Side-chain replacements in a minibinder for a ribonuclease P protein

The starting design was a helical minibinder of 65 residues, set against the ribonuclease P protein component from Magnetovibrio sp. All structures and binding outcomes here came from computation, and none was measured.

Target sequence: MPTVQSNSVTITRLKRRSDFVSITRRGQKWATPGLVLQSHRRKGAETTSRDGIRVGFTVTKKVGNAVIRNRARRRLKAVAGDIIATHGQDLTDYVLIGRAGTLKRPYALLVSDLKTAMQRLNAYRA

Starting binder sequence: ETLIERLVKRGEKMKLEDLSIEELDSHIRKAKKLLKEDKTASQDAVDKHKNHIYMLEFAKELKEQ

Predicted structure:
């Protein structure tokens, strides 16, 4: 049995609208020029989920049509993949919200935006 | 306690969805001016104030869509 990963936390996608609505209402938010981050740490009473980290993506209608919004969503997925695998907290939900500036902001600055937002929400594992 | 620090606390209580675009523009303008003028606030207070500006701008985006 391999023990190659000391921080093997499962990361799954949030897909249900009800999950997004719940996190929007219960979570904390931090806005940056390139994205808005929502996070919610699940507590013991919420242990019905077996998934460690859940990540979701939404994009505001202001960003553009469906093609443009899907491009923004793909950018956010790339940014999240680089950062949440390394720095995500167990038992925490993250929702990245694309906004008007998401496509125009350089990728490195989107990475910095996500790290900053995670730190500000106390959702960044060092 | 600096003026920025007091306004950060007040901004945390603000219901942005209730503001008109004109009110949001006024708040954005004032908040940006204060950011330029106040050199004495802690970095933490400055960062929270910048976030408040970004939240105001995001609220305006949502009203315009």
């Amino acid at each position: 049995m391999p023990t190659v990963q000391s921080n093997s936390v499962t990361i799954t996608r949030l897909k249900r609208r009800s999950d997004f609505v719940s996190i929007t209402r219960r979570g904390q938010k931090w806005a940056t020029p390139g994205l808005v981050l929502q996070s919610h740490r699940r507590k013991g009473a919420e242990t019905t989920s077996r998934d460690g980290i859940r990540v979701g993506f939404t994009v505001t209608k202001k960003v553009g049509n469906a093609v443009i919004r899907n491009r923004a969503r793909r950018r956010l997925k790339a940014v999240a993949g680089d950062i949440i695998a390394t720095h995500g907290q167990d038992l925490t939900d993250y929702v990245l919200i694309g906004r008007a500036g998401t496509l125009k902001r350089p990728y490195a600055l989107l990475v910095s935006d996500l790290k900053t937002a995670m730190q500000r929400l106390n959702a960044y594992r060092a | 306690e600096t003026l920025i620090e007091r306004l950060v606390k007040r901004g945390e209580k603000m219901k942005l969805e209730d503001l008109s675009i004109e009110e949001l523009d006024s708040h954005i303008r004032k908040a940006k001016k204060l950011l330029k003028e106040d050199k004495t606030a802690s970095q933490d207070a400055v960062d929270k104030h910048k976030n408040h500006i970004y939240m105001l701008e995001f609220a305006k985006e949502l009203k315009e869509q």

The binder lay with its third helix along the target. Its Asp44 and Asp47 formed salt bridges with target Arg120, while Lys48, Asn51, Tyr54 and Met55 covered the target's stretch from Trp30 to Pro33. Binder Phe58 rested on target Val36, Thr60 and Arg99, and Glu61 through Gln65 met the region around target Thr60, Lys61, Lys62, Arg99 and Ala100. Each variant was compared with the best design up to that point, called the baseline.

1. With Glu61Gln on the binder, predicted affinity fell sharply relative to the baseline. Glu61, on the third helix, had formed a salt bridge with target Arg99 and a hydrogen bond to the backbone of Ala100. The variant had no reliable modelled pose. Glutamine keeps nearly the same shape without the charge, which suggested that the carboxylate mattered.

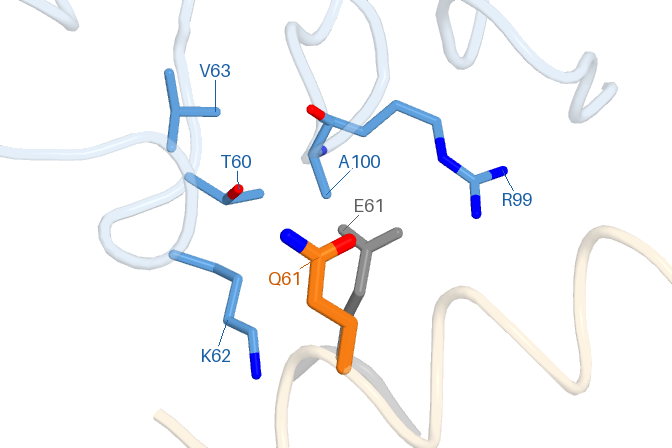
Glu61Gln overlaid on the earlier pose near target Lys62, Arg99 and Ala100, with the old side chain gray, the new one orange and target residues blue. Only one of the repeated predictions is pictured each time, with dashes for its possible hydrogen bonds; the discussion ignores those that don't recur across predictions.

2. The Glu57Gln variant was built from the baseline and was predicted to be the stronger binder. Both side chains at this third-helix position only grazed target Arg99, so the contacts did not explain the gain. Gln57 was carried forward.

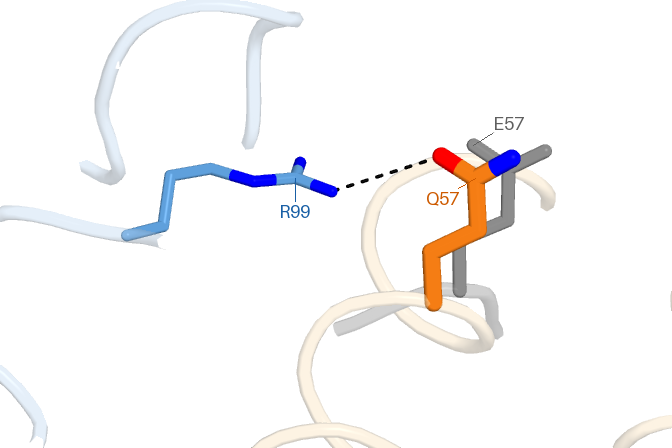
Glu57Gln beside target Arg99.

3. Next came Tyr54Trp/Phe58Asn, and the predicted outcome was a large loss of affinity. Binder Tyr54 had lain against target Ala31, Thr32 and Pro33, and Phe58 against Val36, Thr60, Ile97 and Arg99. The variant could not be placed with confidence. Tryptophan may have been too bulky, or asparagine too small and polar for a largely hydrophobic patch, but their effects could not be separated.

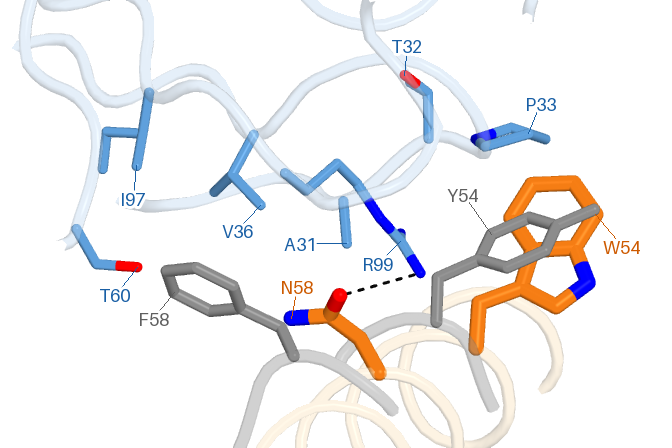
Tyr54Trp/Phe58Asn with target Ala31, Thr32, Pro33, Val36, Thr60, Ile97 and Arg99.

4. Glu61Met lowered predicted affinity greatly relative to the baseline, and no dependable pose emerged. Methionine is long and flexible enough to lie along target Lys62 and Arg99 as glutamate had, but it cannot form a salt bridge. Packing alone was apparently insufficient.

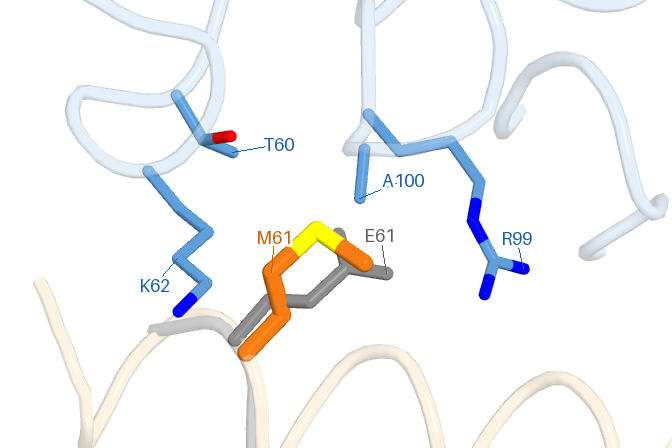
Glu61Met overlaid on the earlier pose near target Lys62, Arg99 and Ala100.

5. The Met55Ile variant was predicted to be a much weaker binder than the baseline. Met55, in the middle of the contact helix, had rested on Lys29 and Ala31 of a target strand. With isoleucine, the binder's placement became uncertain. Both residues are hydrophobic, so shape was the likelier problem: isoleucine branches next to the backbone and has less reach.

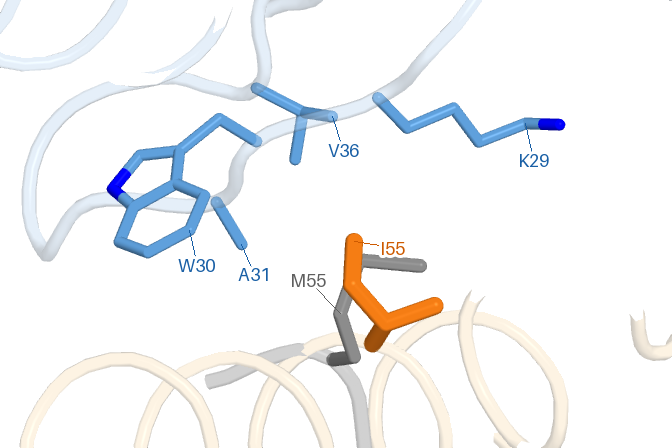
Met55Ile near target Lys29, Trp30, Ala31 and Val36.

6. For Glu61Tyr, the prediction was a steep loss of affinity, without a trustworthy pose. Tyrosine can donate and accept hydrogen bonds, but its neutral ring evidently could not stand in for a carboxylate held between target Arg99 and the Ala100 backbone.

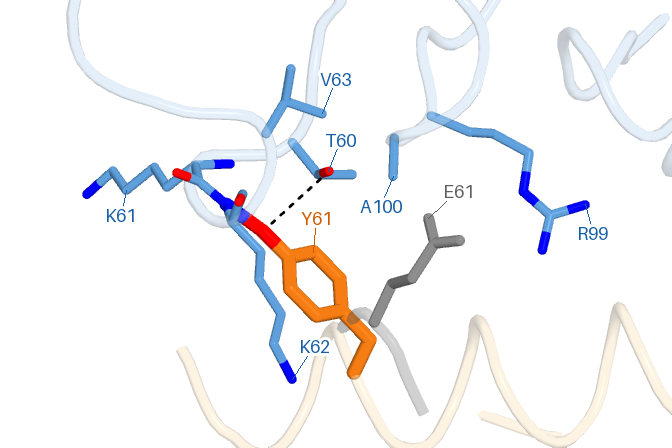
Glu61Tyr near target Lys62, Arg99 and Ala100.

7. With Phe58Tyr, predicted affinity rose relative to the baseline. The ring stayed on target Val36, Thr60 and Ile97 but left Arg99, which gained a hydrogen bond to the backbone of binder Tyr54. Binder Glu61 stopped packing against Arg99 while keeping its salt bridge, and Leu62 lost contact with target Thr60. The added hydroxyl may have favored a different arrangement around Arg99 while preserving the hydrophobic contact. Tyr58 joined the baseline.

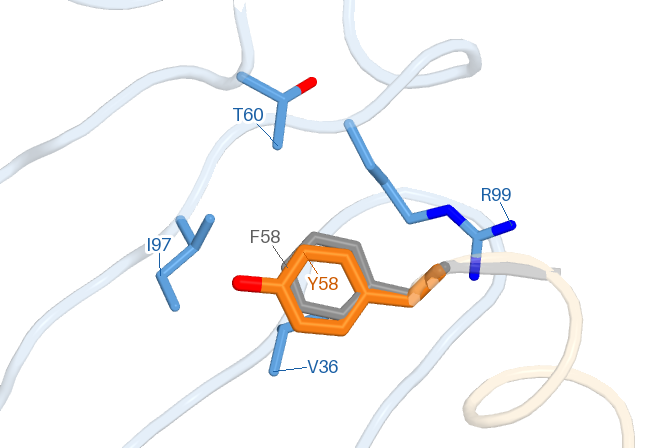
Phe58Tyr with target Val36, Thr60, Ile97 and Arg99.

8. The Leu7Glu/Leu34Ile variant was modelled as a stronger binder than the baseline. These positions sat on the binder's first and second helices, and neither made lasting contact with the target before or after. An effect on the binder's fold or overall charge was possible, but the contacts gave no explanation and neither replacement was tested alone. Both were kept.

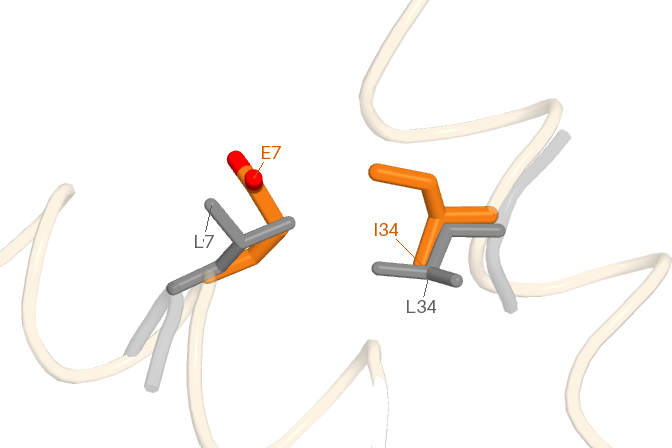
Leu7Glu/Leu34Ile, with no target residue near enough to be drawn.

9. Met55Tyr followed, with a large predicted loss of affinity. The methionine's contact with target Lys29 and Ala31 gave way to a complex with no well-defined pose. A rigid ring probably fitted this spot poorly, and together with the isoleucine result this pointed to a need for a slender, flexible side chain.

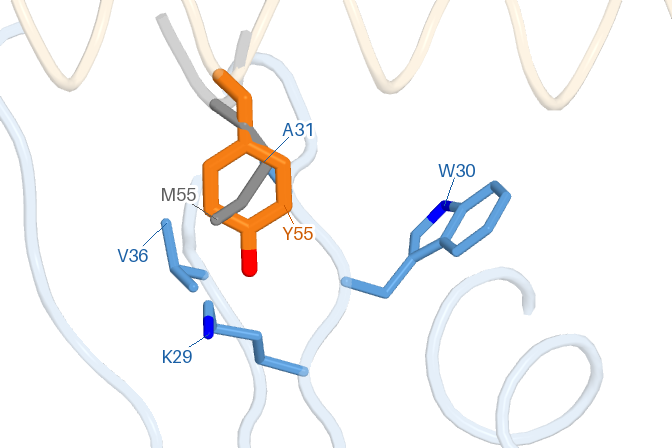
Met55Tyr near target Lys29, Trp30, Ala31 and Val36.

10. With Asp44Tyr/Asp47Met, predicted affinity decreased relative to the baseline. Both aspartates, early in the third helix, had formed salt bridges with target Arg120. Tyr44 only brushed that arginine, while Met47 lay against it and target Trp30. The new packing apparently did not make up for the lost charge pairing, though each replacement's share was unknown.

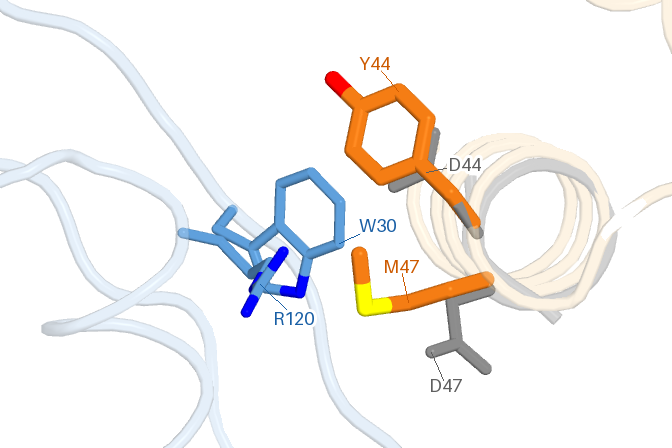
Asp44Tyr/Asp47Met with target Trp30 and Arg120.

11. The Asn51Ser variant was predicted to bind about as well as the baseline. Like asparagine, serine touched target Trp30 and hydrogen-bonded to the Ala31 backbone, so a smaller polar residue seemed able to do the same job. Elsewhere, binder Lys48 gained contact with Trp30, and the Tyr54 backbone lost its hydrogen bond to target Arg99. The baseline retained Asn51.

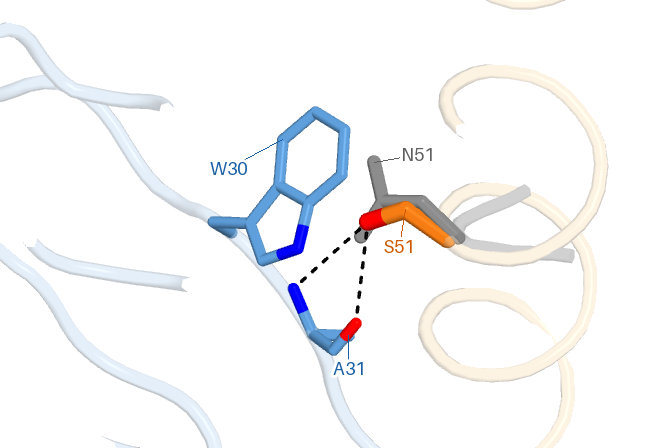
Asn51Ser with target Trp30 and Ala31.

12. For Asp47Tyr, the predicted outcome was a loss of affinity. The tyrosine leaned on target Arg120, where the aspartate had formed a salt bridge. Because binder Asp44 was unchanged, this isolated position 47 and suggested that its negative charge was worth more than an aromatic contact.

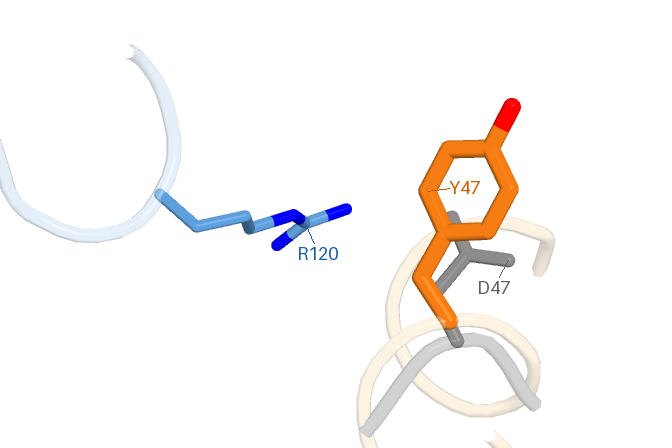
Asp47Tyr beside target Arg120.

13. Glu61Ile left predicted affinity far below the baseline, and the binder found no convincing position on the target. Isoleucine offered neither a charge for target Arg99 nor a side-chain acceptor for the Ala100 backbone, and its hydrophobic surface was probably ill suited to this positively charged site.

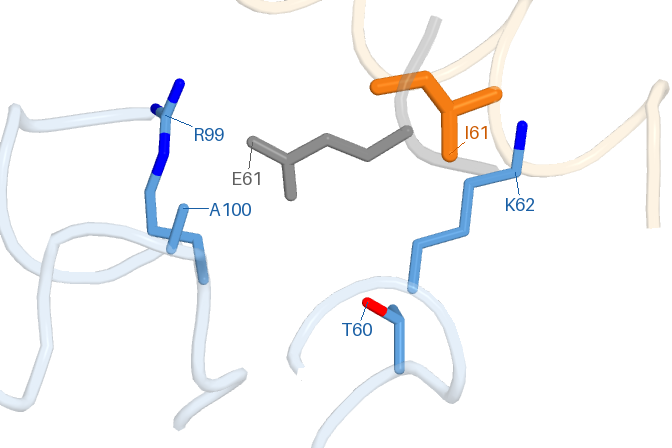
Glu61Ile near target Lys62, Arg99 and Ala100.

14. The Gln65Asn variant was predicted to be a weaker binder than the baseline. Gln65, the binder's last residue, had rested against target Lys61 and hydrogen-bonded to its backbone. Asparagine made no persistent contact. It carries the same amide on a chain one carbon shorter, so it most likely could not reach.

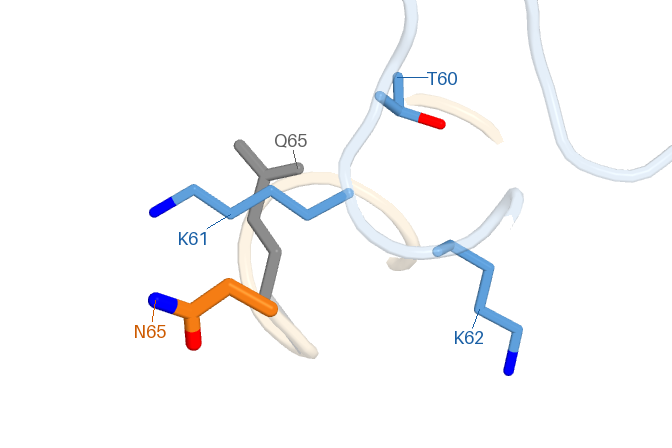
Gln65Asn near target Thr60, Lys61 and Lys62.

15. Glu61Trp brought a large predicted loss of affinity and no credible pose. The big ring could in principle stack against target Arg99, but it removed the salt bridge and the acceptor for Ala100. Neutral replacements of very different sizes had all fared this way, making the missing carboxylate the simplest explanation.

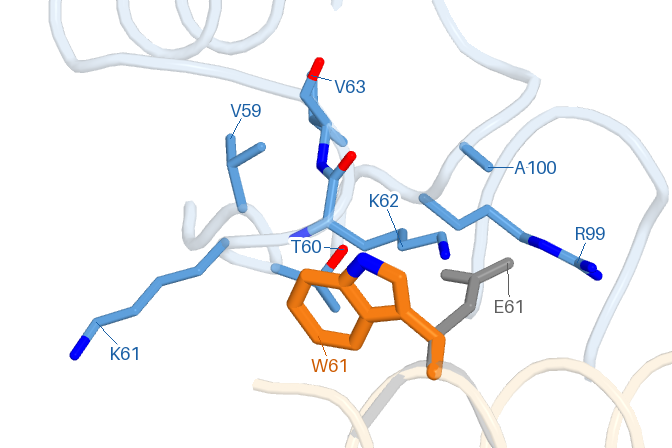
Glu61Trp overlaid on the earlier pose near target Lys62, Arg99 and Ala100.

16. With Met55Val, predicted affinity dropped far below the baseline, and the pose was unresolved. Valine is branched like isoleucine and shorter still, so it probably could not reproduce methionine's contact with target Lys29 and Ala31. Its weaker preference for helices may also have contributed.

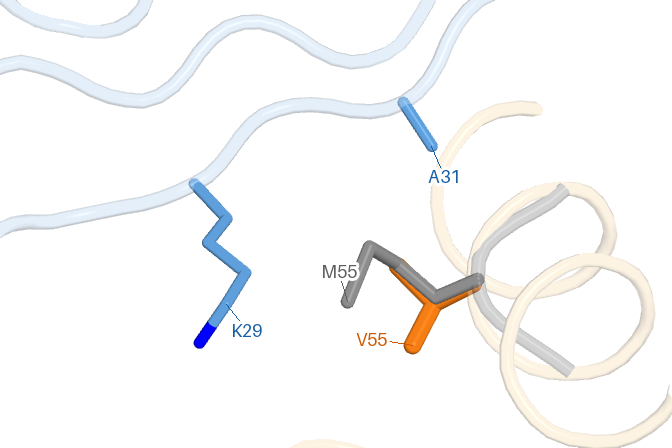
Met55Val overlaid on the earlier pose near target Lys29 and Ala31.

17. The Asn51Phe variant was predicted to bind far more weakly than the baseline, with no reliable placement. Phenylalanine could not make asparagine's hydrogen bond to the target's Ala31 backbone, and it may have crowded Trp30. Since serine had been tolerated, the position appeared to suit a small polar side chain.

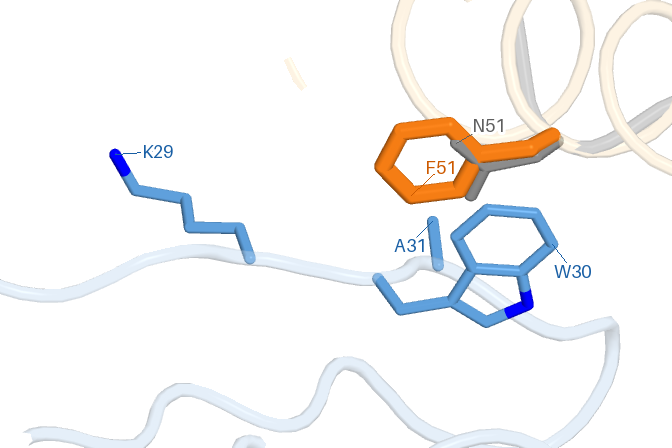
Asn51Phe overlaid on the earlier pose near target Lys29, Trp30 and Ala31.

The best design overall was variant 8, which carried Leu7Glu/Leu34Ile/Glu57Gln/Phe58Tyr. It was predicted to bind far better than the starting design, with a confidently modelled interface in which binder Gln57 also hydrogen-bonded to target Arg99.

Final binder sequence: ETLIEREVKRGEKMKLEDLSIEELDSHIRKAKKILKEDKTASQDAVDKHKNHIYMLQYAKELKEQ

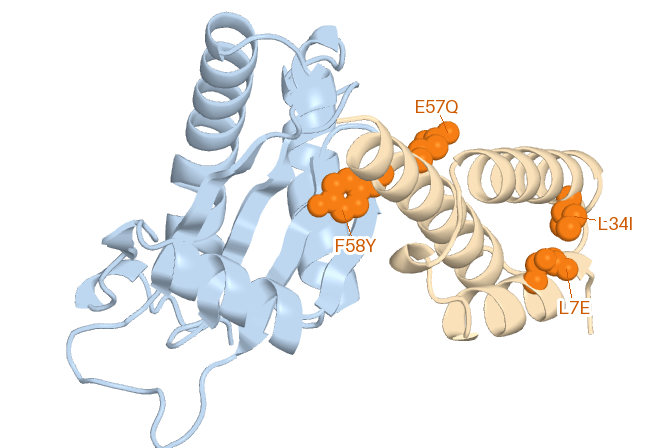
The final complex, with the target pale blue, the binder pale orange and side chains that differ from the start shown as orange spheres.

For this target, the predictions favored a helix with acidic residues placed precisely against the arginines: binder Glu61 for target Arg99 and the Ala100 backbone, and Asp47, alongside Asp44, for target Arg120. Binder Glu64 also paired with target Lys62 but was never varied. Nearness to an arginine did not by itself call for an acid, since position 57 did better with glutamine.

Between those charged sites, the predictions favored a small hydrogen-bonding residue at binder position 51, flexible methionine at 55, and tyrosine at 58 over target Val36, Thr60 and Ile97. Binder Tyr54 covered target Ala31 to Pro33, though it was never replaced alone, and position 65 benefited from glutamine's reach toward target Lys61. The replacements to avoid, as modelled, were neutral residues at 61 or 47, branched or aromatic ones at 55, a bulky ring at 51 and a shorter amide at 65.